# Fitting a nanobody to a helical HEPN domain

The target is an archaeal HEPN domain-containing protein, and the binder is a nanobody, a single antibody domain that makes contact mainly through three loops, CDR1 to CDR3. Both the structures and the effects on binding described here come from a prediction model, not from the lab.

Target sequence: MEQARVWVDEAKETLEAGAYRSGLMAVYMGYFHAARAVLFRDGLREKSHICIELYLEDYVRRGRLEEEWTLLFHRLRSARHIDQYSFGAPPTEDEVEYAIGHAEVFINRIERLLRETEDERK

Starting binder: QVQLQESGGGLVQPGGSLRLSCTASESFLYIFIIGWYRQISGKERELVARIEIIFGPTDYSDSVKGRFTITRDNTKNTVYLQMNSLKRGDTAVYYCNAVKLTDEGVEHIWGQGTQVTVSS

In silico complex, binder last:
């Protein structure tokens, strides 16, 4: 979880510098490390971005995580894909700012999920 | 707490147009999705259109595709629903809905609704 917050702080710095593409990438890395922390707690080690997303979808199917979070994860993962941005438009300042805010909330939500499910591990 | 204020409803003839507005009491900063639902008399509330705030994908019910357009103006904290080629079957109370993401879960915030009546 600390690694996720470091990336969000990086995103804030790049936003202030006007580096919006880098800022969005840093937001995604914050999201990725927060999501991966769930796998680490569950004793899993996974580096595939889509496999981590699919793992969180299992929590959604069990009613422990809201589906909106996995949708947002999917959007951020897709947005970092260079082909999406090869159509010419970098993210706007507002898009990066809003993505940072949601990432901060996601980190807090994952910490809550980890507390709520601590006694339910295996 | 975010509050939603709707405007733009009214009476219109078949084939006419209306533009609904939904203004949030604060920035869209923590709003993930905002959109419109409607309740046709005697039926359950149904999705009309929604837009994701960060990246802008839209979703429409089949009954309104090609006739209704949802847009946003983040600088005004406002979402618009342009309704064209209105039919008598579009008569309903239209509700604005915002999906707010929090560390305790997802909150749905509803406006009070605005009446749209399509009648000759």

Numbers run sequentially along each chain as shown.

## The site

The target's surface here is almost entirely helical. Leu71, Leu72, Leu76 and Ala79 form a greasy strip, with Trp69 nearby. Around them lie Tyr98, His102 and many acids, including Glu66, Glu68, Glu95, Glu97 and Glu104. Arg75 adds a positive charge. All three binder loops touch this surface. Each step below edits the current lead, which at first is the starting binder.

## The greasy strip: Phe32, Phe55 and Leu101

Step 1. Problem: Can CDR1 and CDR3 take Phe32 to Met together with Thr102 to Val? Phe32 packs on target Glu68, Leu71 and Leu72, while Thr102 only grazes Trp69, Val105 and Arg109.

Solution: Predicted affinity falls sharply, so the current lead stays. Met32 still reaches Glu68 and Leu72 and adds Trp69 and His102, but loses Leu71. Met is greasy yet lacks an aromatic ring, which may matter here, though the pair cannot be separated.

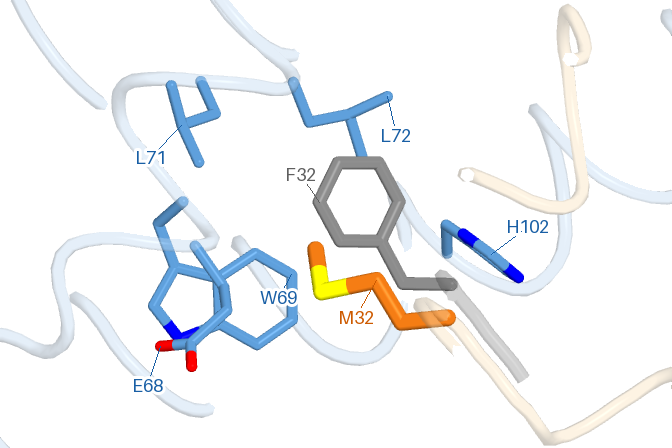
Binder Phe32 to Met near target Glu68, Trp69, Leu71, Leu72 and His102, with the old side chain gray, the new one orange and the target blue. These views use one predicted model apiece and draw its polar contacts as dashes; some don't hold up in repeat predictions, and the text doesn't count them.

Step 2. Problem: What if two greasy residues shrink at once, Phe55 to Ser in CDR2 and Leu101 to Ser in CDR3? Phe55 packs on target Arg75, Leu76 and Ala79, and Leu101 on Trp69 and His102.

Solution: The lead is unchanged, because predicted affinity drops steeply. The model no longer places either serine with certainty, so there are no new contacts to read. Small, polar serines probably give up much of the greasy contact, but the two losses can't be told apart.

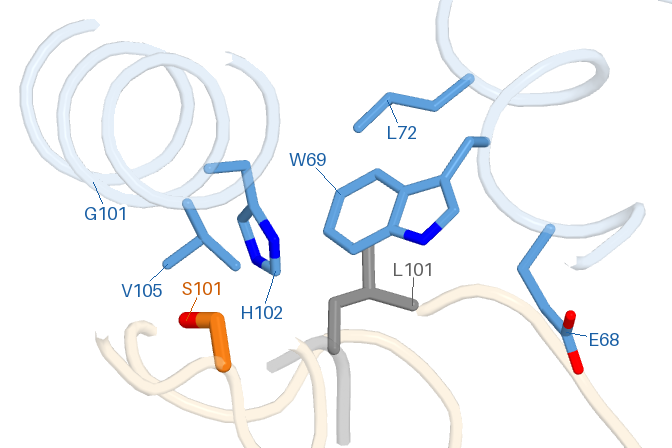
Binder Leu101 to Ser near target Glu68, Trp69, Leu72, Gly101, His102 and Val105.

Step 3. Problem: Does position 32 accept a polar side chain, with Phe32 to Asn as the only edit? The Phe lies against target Glu68, Leu71 and Leu72.

Solution: It does not, by this prediction: predicted affinity falls a long way and the lead holds. Asn32 has no reliable placement. This edit stands alone, so the loss belongs to it, and a likely reason is that polar Asn suits the two leucines poorly.

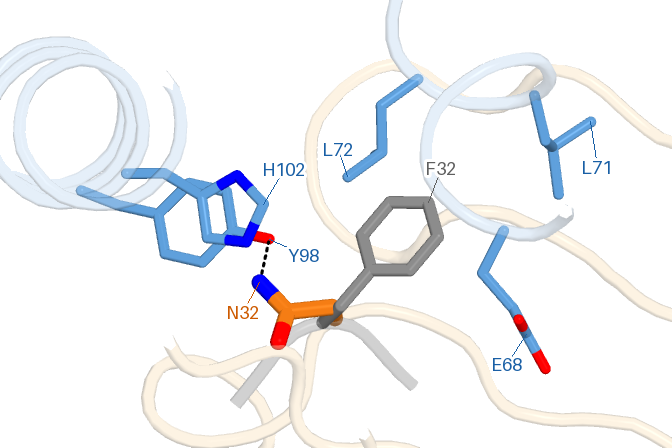
Binder Phe32 to Asn near target Glu68, Leu71, Leu72, Tyr98 and His102.

## Around the edge: CDR1, CDR2 and Val106

Step 4. Problem: How much rests on Tyr30 and Glu52? The edits are Tyr30 to Gly in CDR1 and Glu52 to Ile in CDR2. Tyr30 packs on target Gly101 and Val105; Glu52 forms a salt bridge with Arg75.

Solution: Predicted affinity hardly moves, and the lead is kept. Gly30 merely brushes His102, while Ile52 swaps the salt bridge for packing on Leu71. That greasy contact may offset the lost charge pairing.

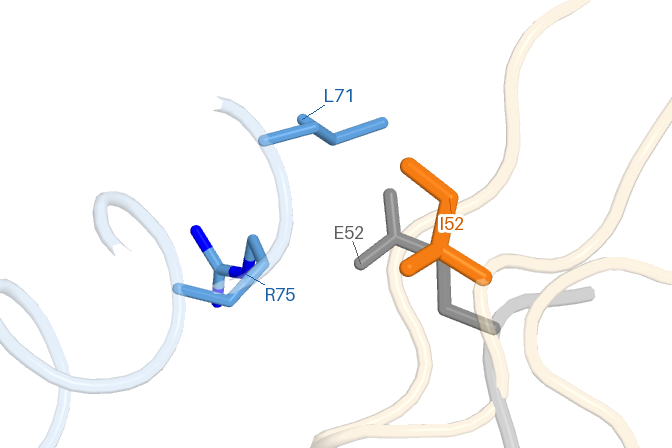
Binder Glu52 to Ile near target Leu71 and Arg75.

Step 5. Problem: Is there room for one more carbon near the end of CDR3, with Val106 to Ile? Val106 packs on target Glu66 and Glu68.

Solution: There seems to be room but no gain, as predicted affinity stays level and the lead remains. Ile106 keeps both contacts and adds Trp69. The two side chains are alike in character, which fits the small effect.

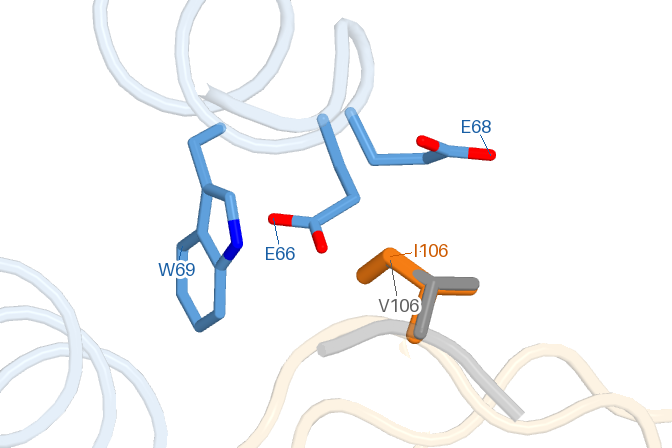
Binder Val106 to Ile near target Glu66, Glu68 and Trp69.

Step 6. Problem: Would a larger greasy residue help at the edge of CDR2, with Pro57 to Leu? Pro57 only skims target Arg75.

Solution: No change in predicted affinity to speak of, and the lead carries on. Leu57 now packs on Arg75, but a greasy side chain has little to offer a charged one.

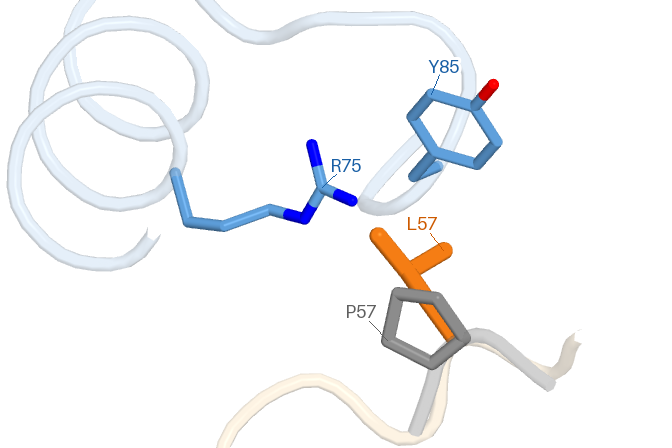
Binder Pro57 to Leu near target Arg75 and Tyr85.

Step 7. Problem: Can two neighbors in CDR1 become branched, greasy residues, Leu29 to Ile and Tyr30 to Val? Leu29 packs on target Glu97 and Tyr98, and its backbone hydrogen-bonds to His102. Tyr30 packs on Gly101 and Val105.

Solution: Predicted affinity is about where it was, so the lead does not change. Ile29 keeps its packing but loses the backbone bond, and Val30 only grazes His102. New contacts elsewhere, such as Phe32 with Tyr98, may make up for this.

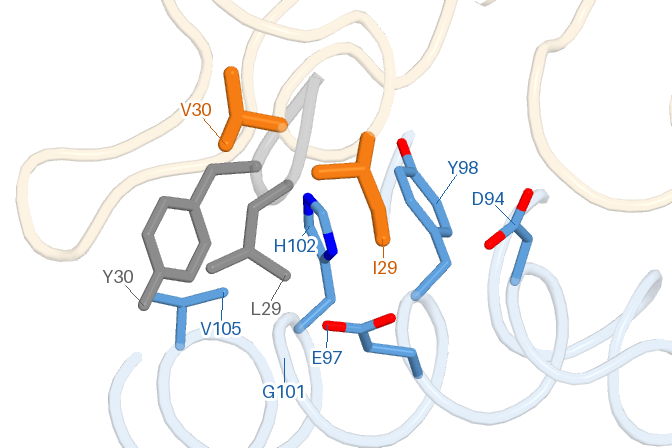
Binder Leu29 to Ile and Tyr30 to Val near target Asp94, Glu97, Tyr98, Gly101, His102 and Val105.

Step 8. Problem: Could an aromatic residue at the start of CDR1 find a partner, with Ser27 to Tyr? Ser27 has no steady contact with the target.

Solution: Barely a partner, and predicted affinity is flat; the lead stands. Tyr27 lightly touches Asp94 and Glu97. Acidic side chains give an aromatic ring little greasy surface to rest on, which may be why its bulk earns nothing.

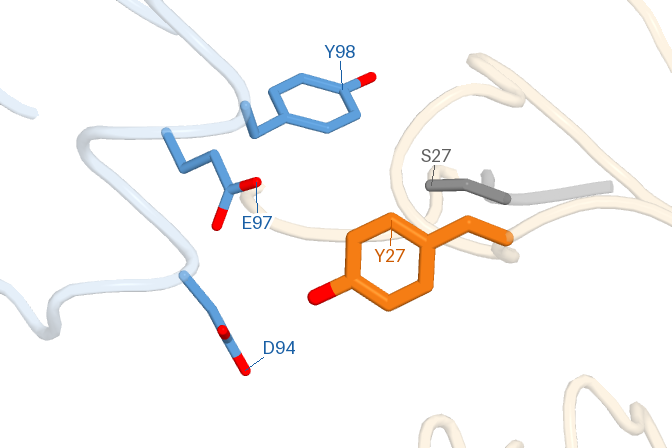
Binder Ser27 to Tyr near target Asp94, Glu97 and Tyr98.

## CDR2 and CDR3 at the strip

Step 9. Problem: What follows from Glu52 to Ile combined with Val106 to Leu? Glu52 pairs with target Arg75, and Val106 packs on Glu66 and Glu68.

Solution: A severe drop in predicted affinity, and no new lead. Neither new side chain is placed dependably. Ile52 cost nothing visible beside Gly30, which casts suspicion on Leu106 or on the combination, but no contact settles it.

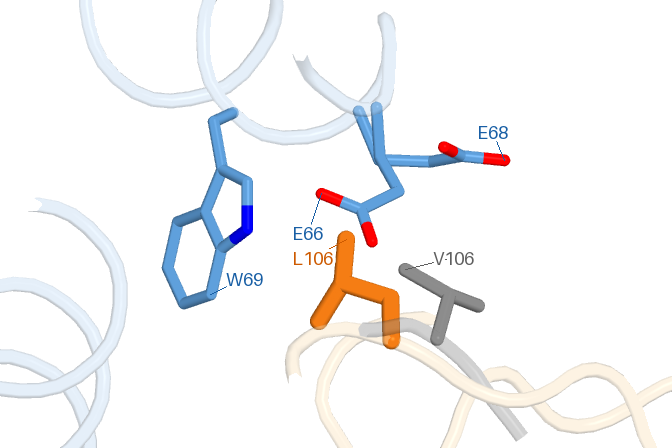
Binder Val106 to Leu near target Glu66, Glu68 and Trp69.

Step 10. Problem: Can polar groups be added while the shape is roughly kept, with Phe32 to Tyr and Leu101 to Asn? Phe32 packs on target Glu68, Leu71 and Leu72; Leu101 on Trp69 and His102.

Solution: Predicted affinity plunges, and the lead survives. Yet both residues keep their packing, and each gains a hydrogen bond, Tyr32 to the backbone of Leu72 and Asn101 to His102. Perhaps the cost of burying polar groups outweighs those bonds. The blame can't be divided.

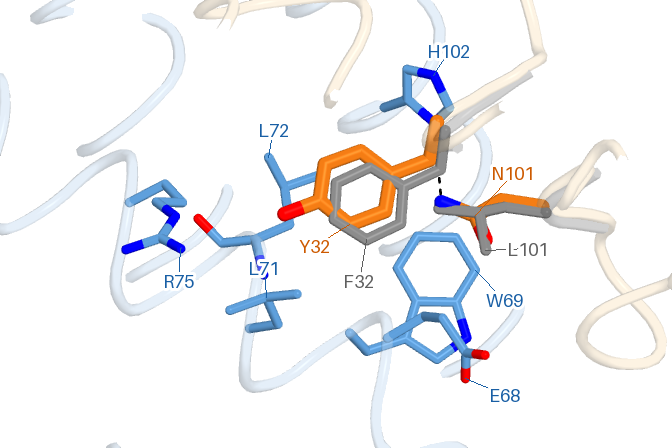
Binder Phe32 to Tyr and Leu101 to Asn near target Glu68, Trp69, Leu71, Leu72, Arg75 and His102.

## The acidic helix: positions 29, 103 and 54

Step 11. Problem: Does charge suit this side of the site, with Leu29 to Arg in CDR1 and Asp103 to Glu in CDR3? Leu29 packs on target Glu97 and Tyr98, with a backbone bond to His102; Asp103 packs on Asn108.

Solution: Predicted affinity rises, and both edits enter the current lead. Arg29 packs on Tyr98 and keeps the backbone bond, while Glu103 stays on Asn108. A positive charge near the acids Glu97 and Glu104 is a plausible source of the gain, though Glu103 may share in it.

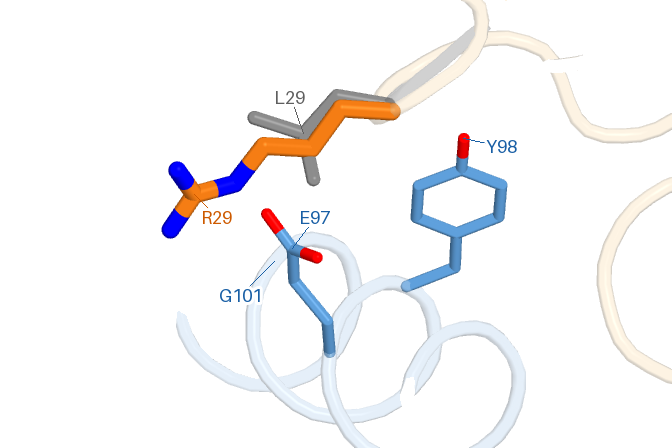
Binder Leu29 to Arg near target Glu97, Tyr98 and Gly101.

Step 12. Problem: Can the greasy residues be rearranged, with Ile33 to Ala in CDR1 and Ile54 to Leu in CDR2? Ile33 has no steady target contact. Ile54 packs on target Leu72, Glu95, Tyr98, Ala99 and His102.

Solution: Another rise in predicted affinity, so Ala33 and Leu54 join the lead. Leu54 gains Leu76 but gives up Ala99 and His102, and Ala33 still touches nothing steadily. The contacts do not clearly explain the gain.

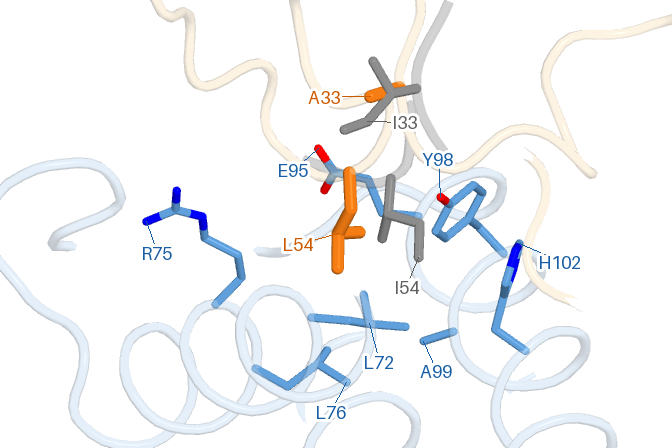
Binder Ile54 to Leu and Ile33 to Ala near target Leu72, Arg75, Leu76, Glu95, Tyr98, Ala99 and His102.

Step 13. Problem: What do longer polar side chains do, with Leu54 to Glu and Leu101 to Gln? Leu54 packs on target Leu72, Leu76, Glu95 and Tyr98; Leu101 on Glu68, Trp69 and His102.

Solution: They go with a heavy fall in predicted affinity, and the lead is untouched. Gln101 keeps its packing and adds hydrogen bonds to His102 and the backbone of Glu68. Glu54 sits close to Glu95, where like charges should repel, a likely part of the loss.

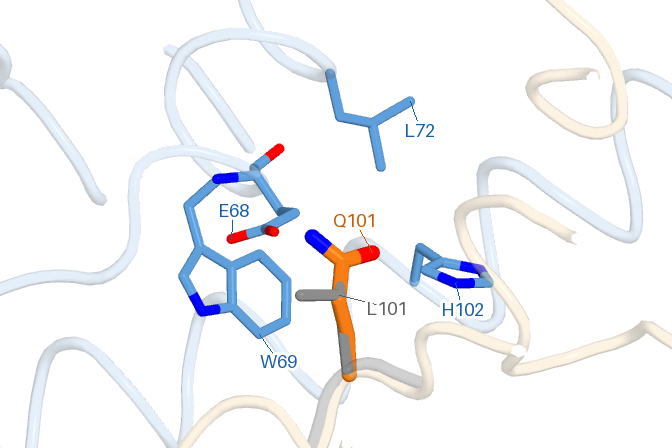
Binder Leu101 to Gln near target Glu68, Trp69, Leu72 and His102.

Step 14. Problem: Will other greasy side chains do, with Phe32 to Met and Leu101 to Val? Phe32 packs on target Glu68, Leu71 and Leu72, and Leu101 on Glu68, Trp69 and His102.

Solution: Not as this pair: predicted affinity is far lower and the lead stays put. Met32 loses Leu71 but gains Trp69; Val101 loses Glu68 and His102 but gains Val105. Val is shorter than Leu and Met has no ring, so either could be at fault.

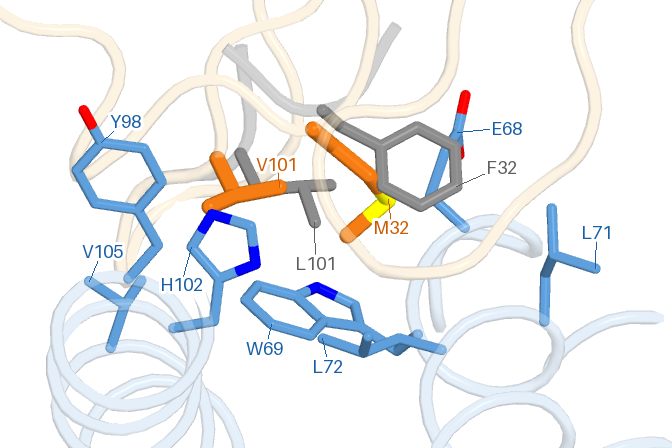
Binder Phe32 to Met and Leu101 to Val near target Glu68, Trp69, Leu71, Leu72, Tyr98, His102 and Val105.

## CDR1 and the far end of CDR3

Step 15. Problem: Does the side chain matter at position 31, with Ile31 to Thr? Ile31 meets the target through its backbone, which hydrogen-bonds to Tyr98.

Solution: Apparently not much, since predicted affinity is essentially unaltered and the lead continues. Thr31 makes the same backbone bond, which doesn't depend on the side chain.

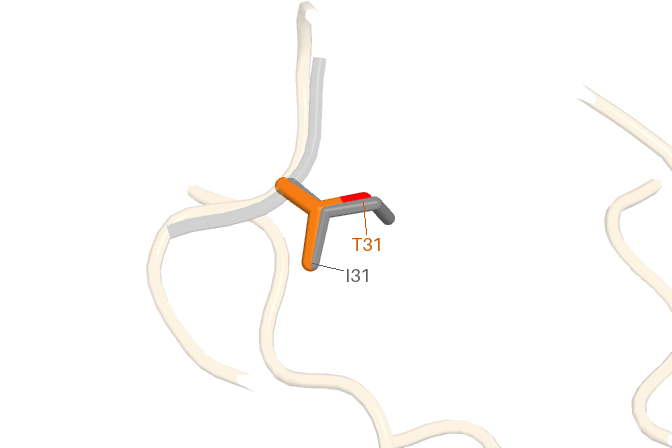
Binder Ile31 to Thr, with no target residue close enough to be drawn.

Step 16. Problem: Can a residue away from the target matter, with His108 to Asp in CDR3? His108 has no steady target contact.

Solution: Predicted affinity climbs, and Asp108 is carried forward in the lead. It touches the target no more than His108 did. Elsewhere, Phe28 packs on Tyr98 again and Arg29 hydrogen-bonds to the backbone of Glu97, but nothing shows how the edit would cause this.

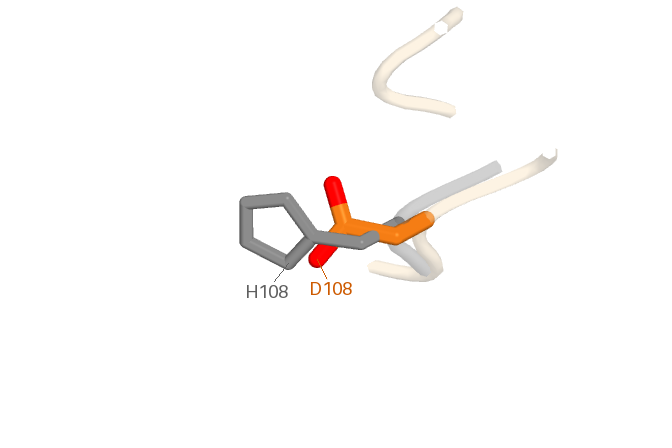
Binder His108 to Asp, with no target residue close enough to be drawn.

Step 17. Problem: Is the aromatic ring at position 28 needed, with Phe28 to Thr? Phe28 packs on target Tyr98.

Solution: It seems to help, as predicted affinity falls, though not drastically, and the lead keeps Phe28. Thr28 scarcely meets Tyr98, and Arg29 loses its salt bridges with Glu97 and Glu104. Thr is smaller and has no ring to set against the tyrosine, a probable reason.

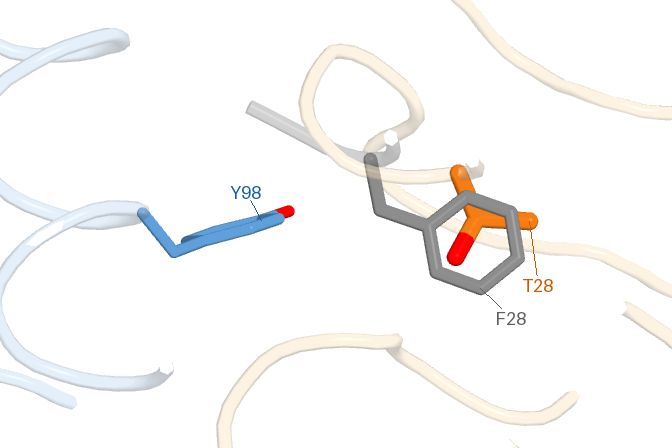
Binder Phe28 to Thr near target Tyr98.

## The best design

The overall best is the lead from step 16, with Arg29, Ala33, Leu54, Glu103 and Asp108. Its predicted affinity is far above that of the starting binder.

Best design: QVQLQESGGGLVQPGGSLRLSCTASESFRYIFAIGWYRQISGKERELVARIEILFGPTDYSDSVKGRFTITRDNTKNTVYLQMNSLKRGDTAVYYCNAVKLTEEGVEDIWGQGTQVTVSS

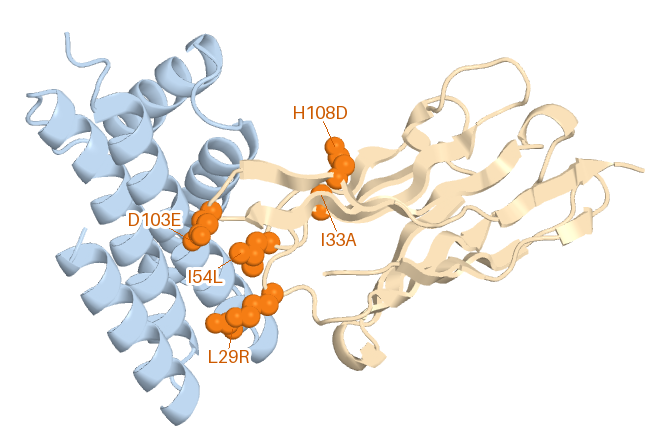
The whole final complex, with the target pale blue, the binder pale orange and the side chains that differ from the start as orange spheres.

## What this target wants from a binder

The predictions favor a greasy center. Position 32 wants Phe: Asn fails alone, and Met and Tyr fail in pairs. Position 101 favors Leu, since Ser, Asn, Gln and Val all go with large losses, though never as lone edits. Extra hydrogen bonds at these two positions do not rescue the designs. Phe55 probably belongs to this core too, but was tested only alongside Leu101.

Around the center, Phe28 suits Tyr98. Position 29 appears to favor Arg, which in the best design forms salt bridges with Glu97 and Glu104. Position 54 favors a greasy side chain; Glu there, beside Glu95, is best avoided. Val106 tolerates Ile, while Leu is doubtful.

Positions 27, 31 and 57 look permissive, and Tyr30 and Glu52 can change together at little predicted cost. The gain from Asp108 is a reminder that a residue with no target contact can still count, even when the contacts don't say why.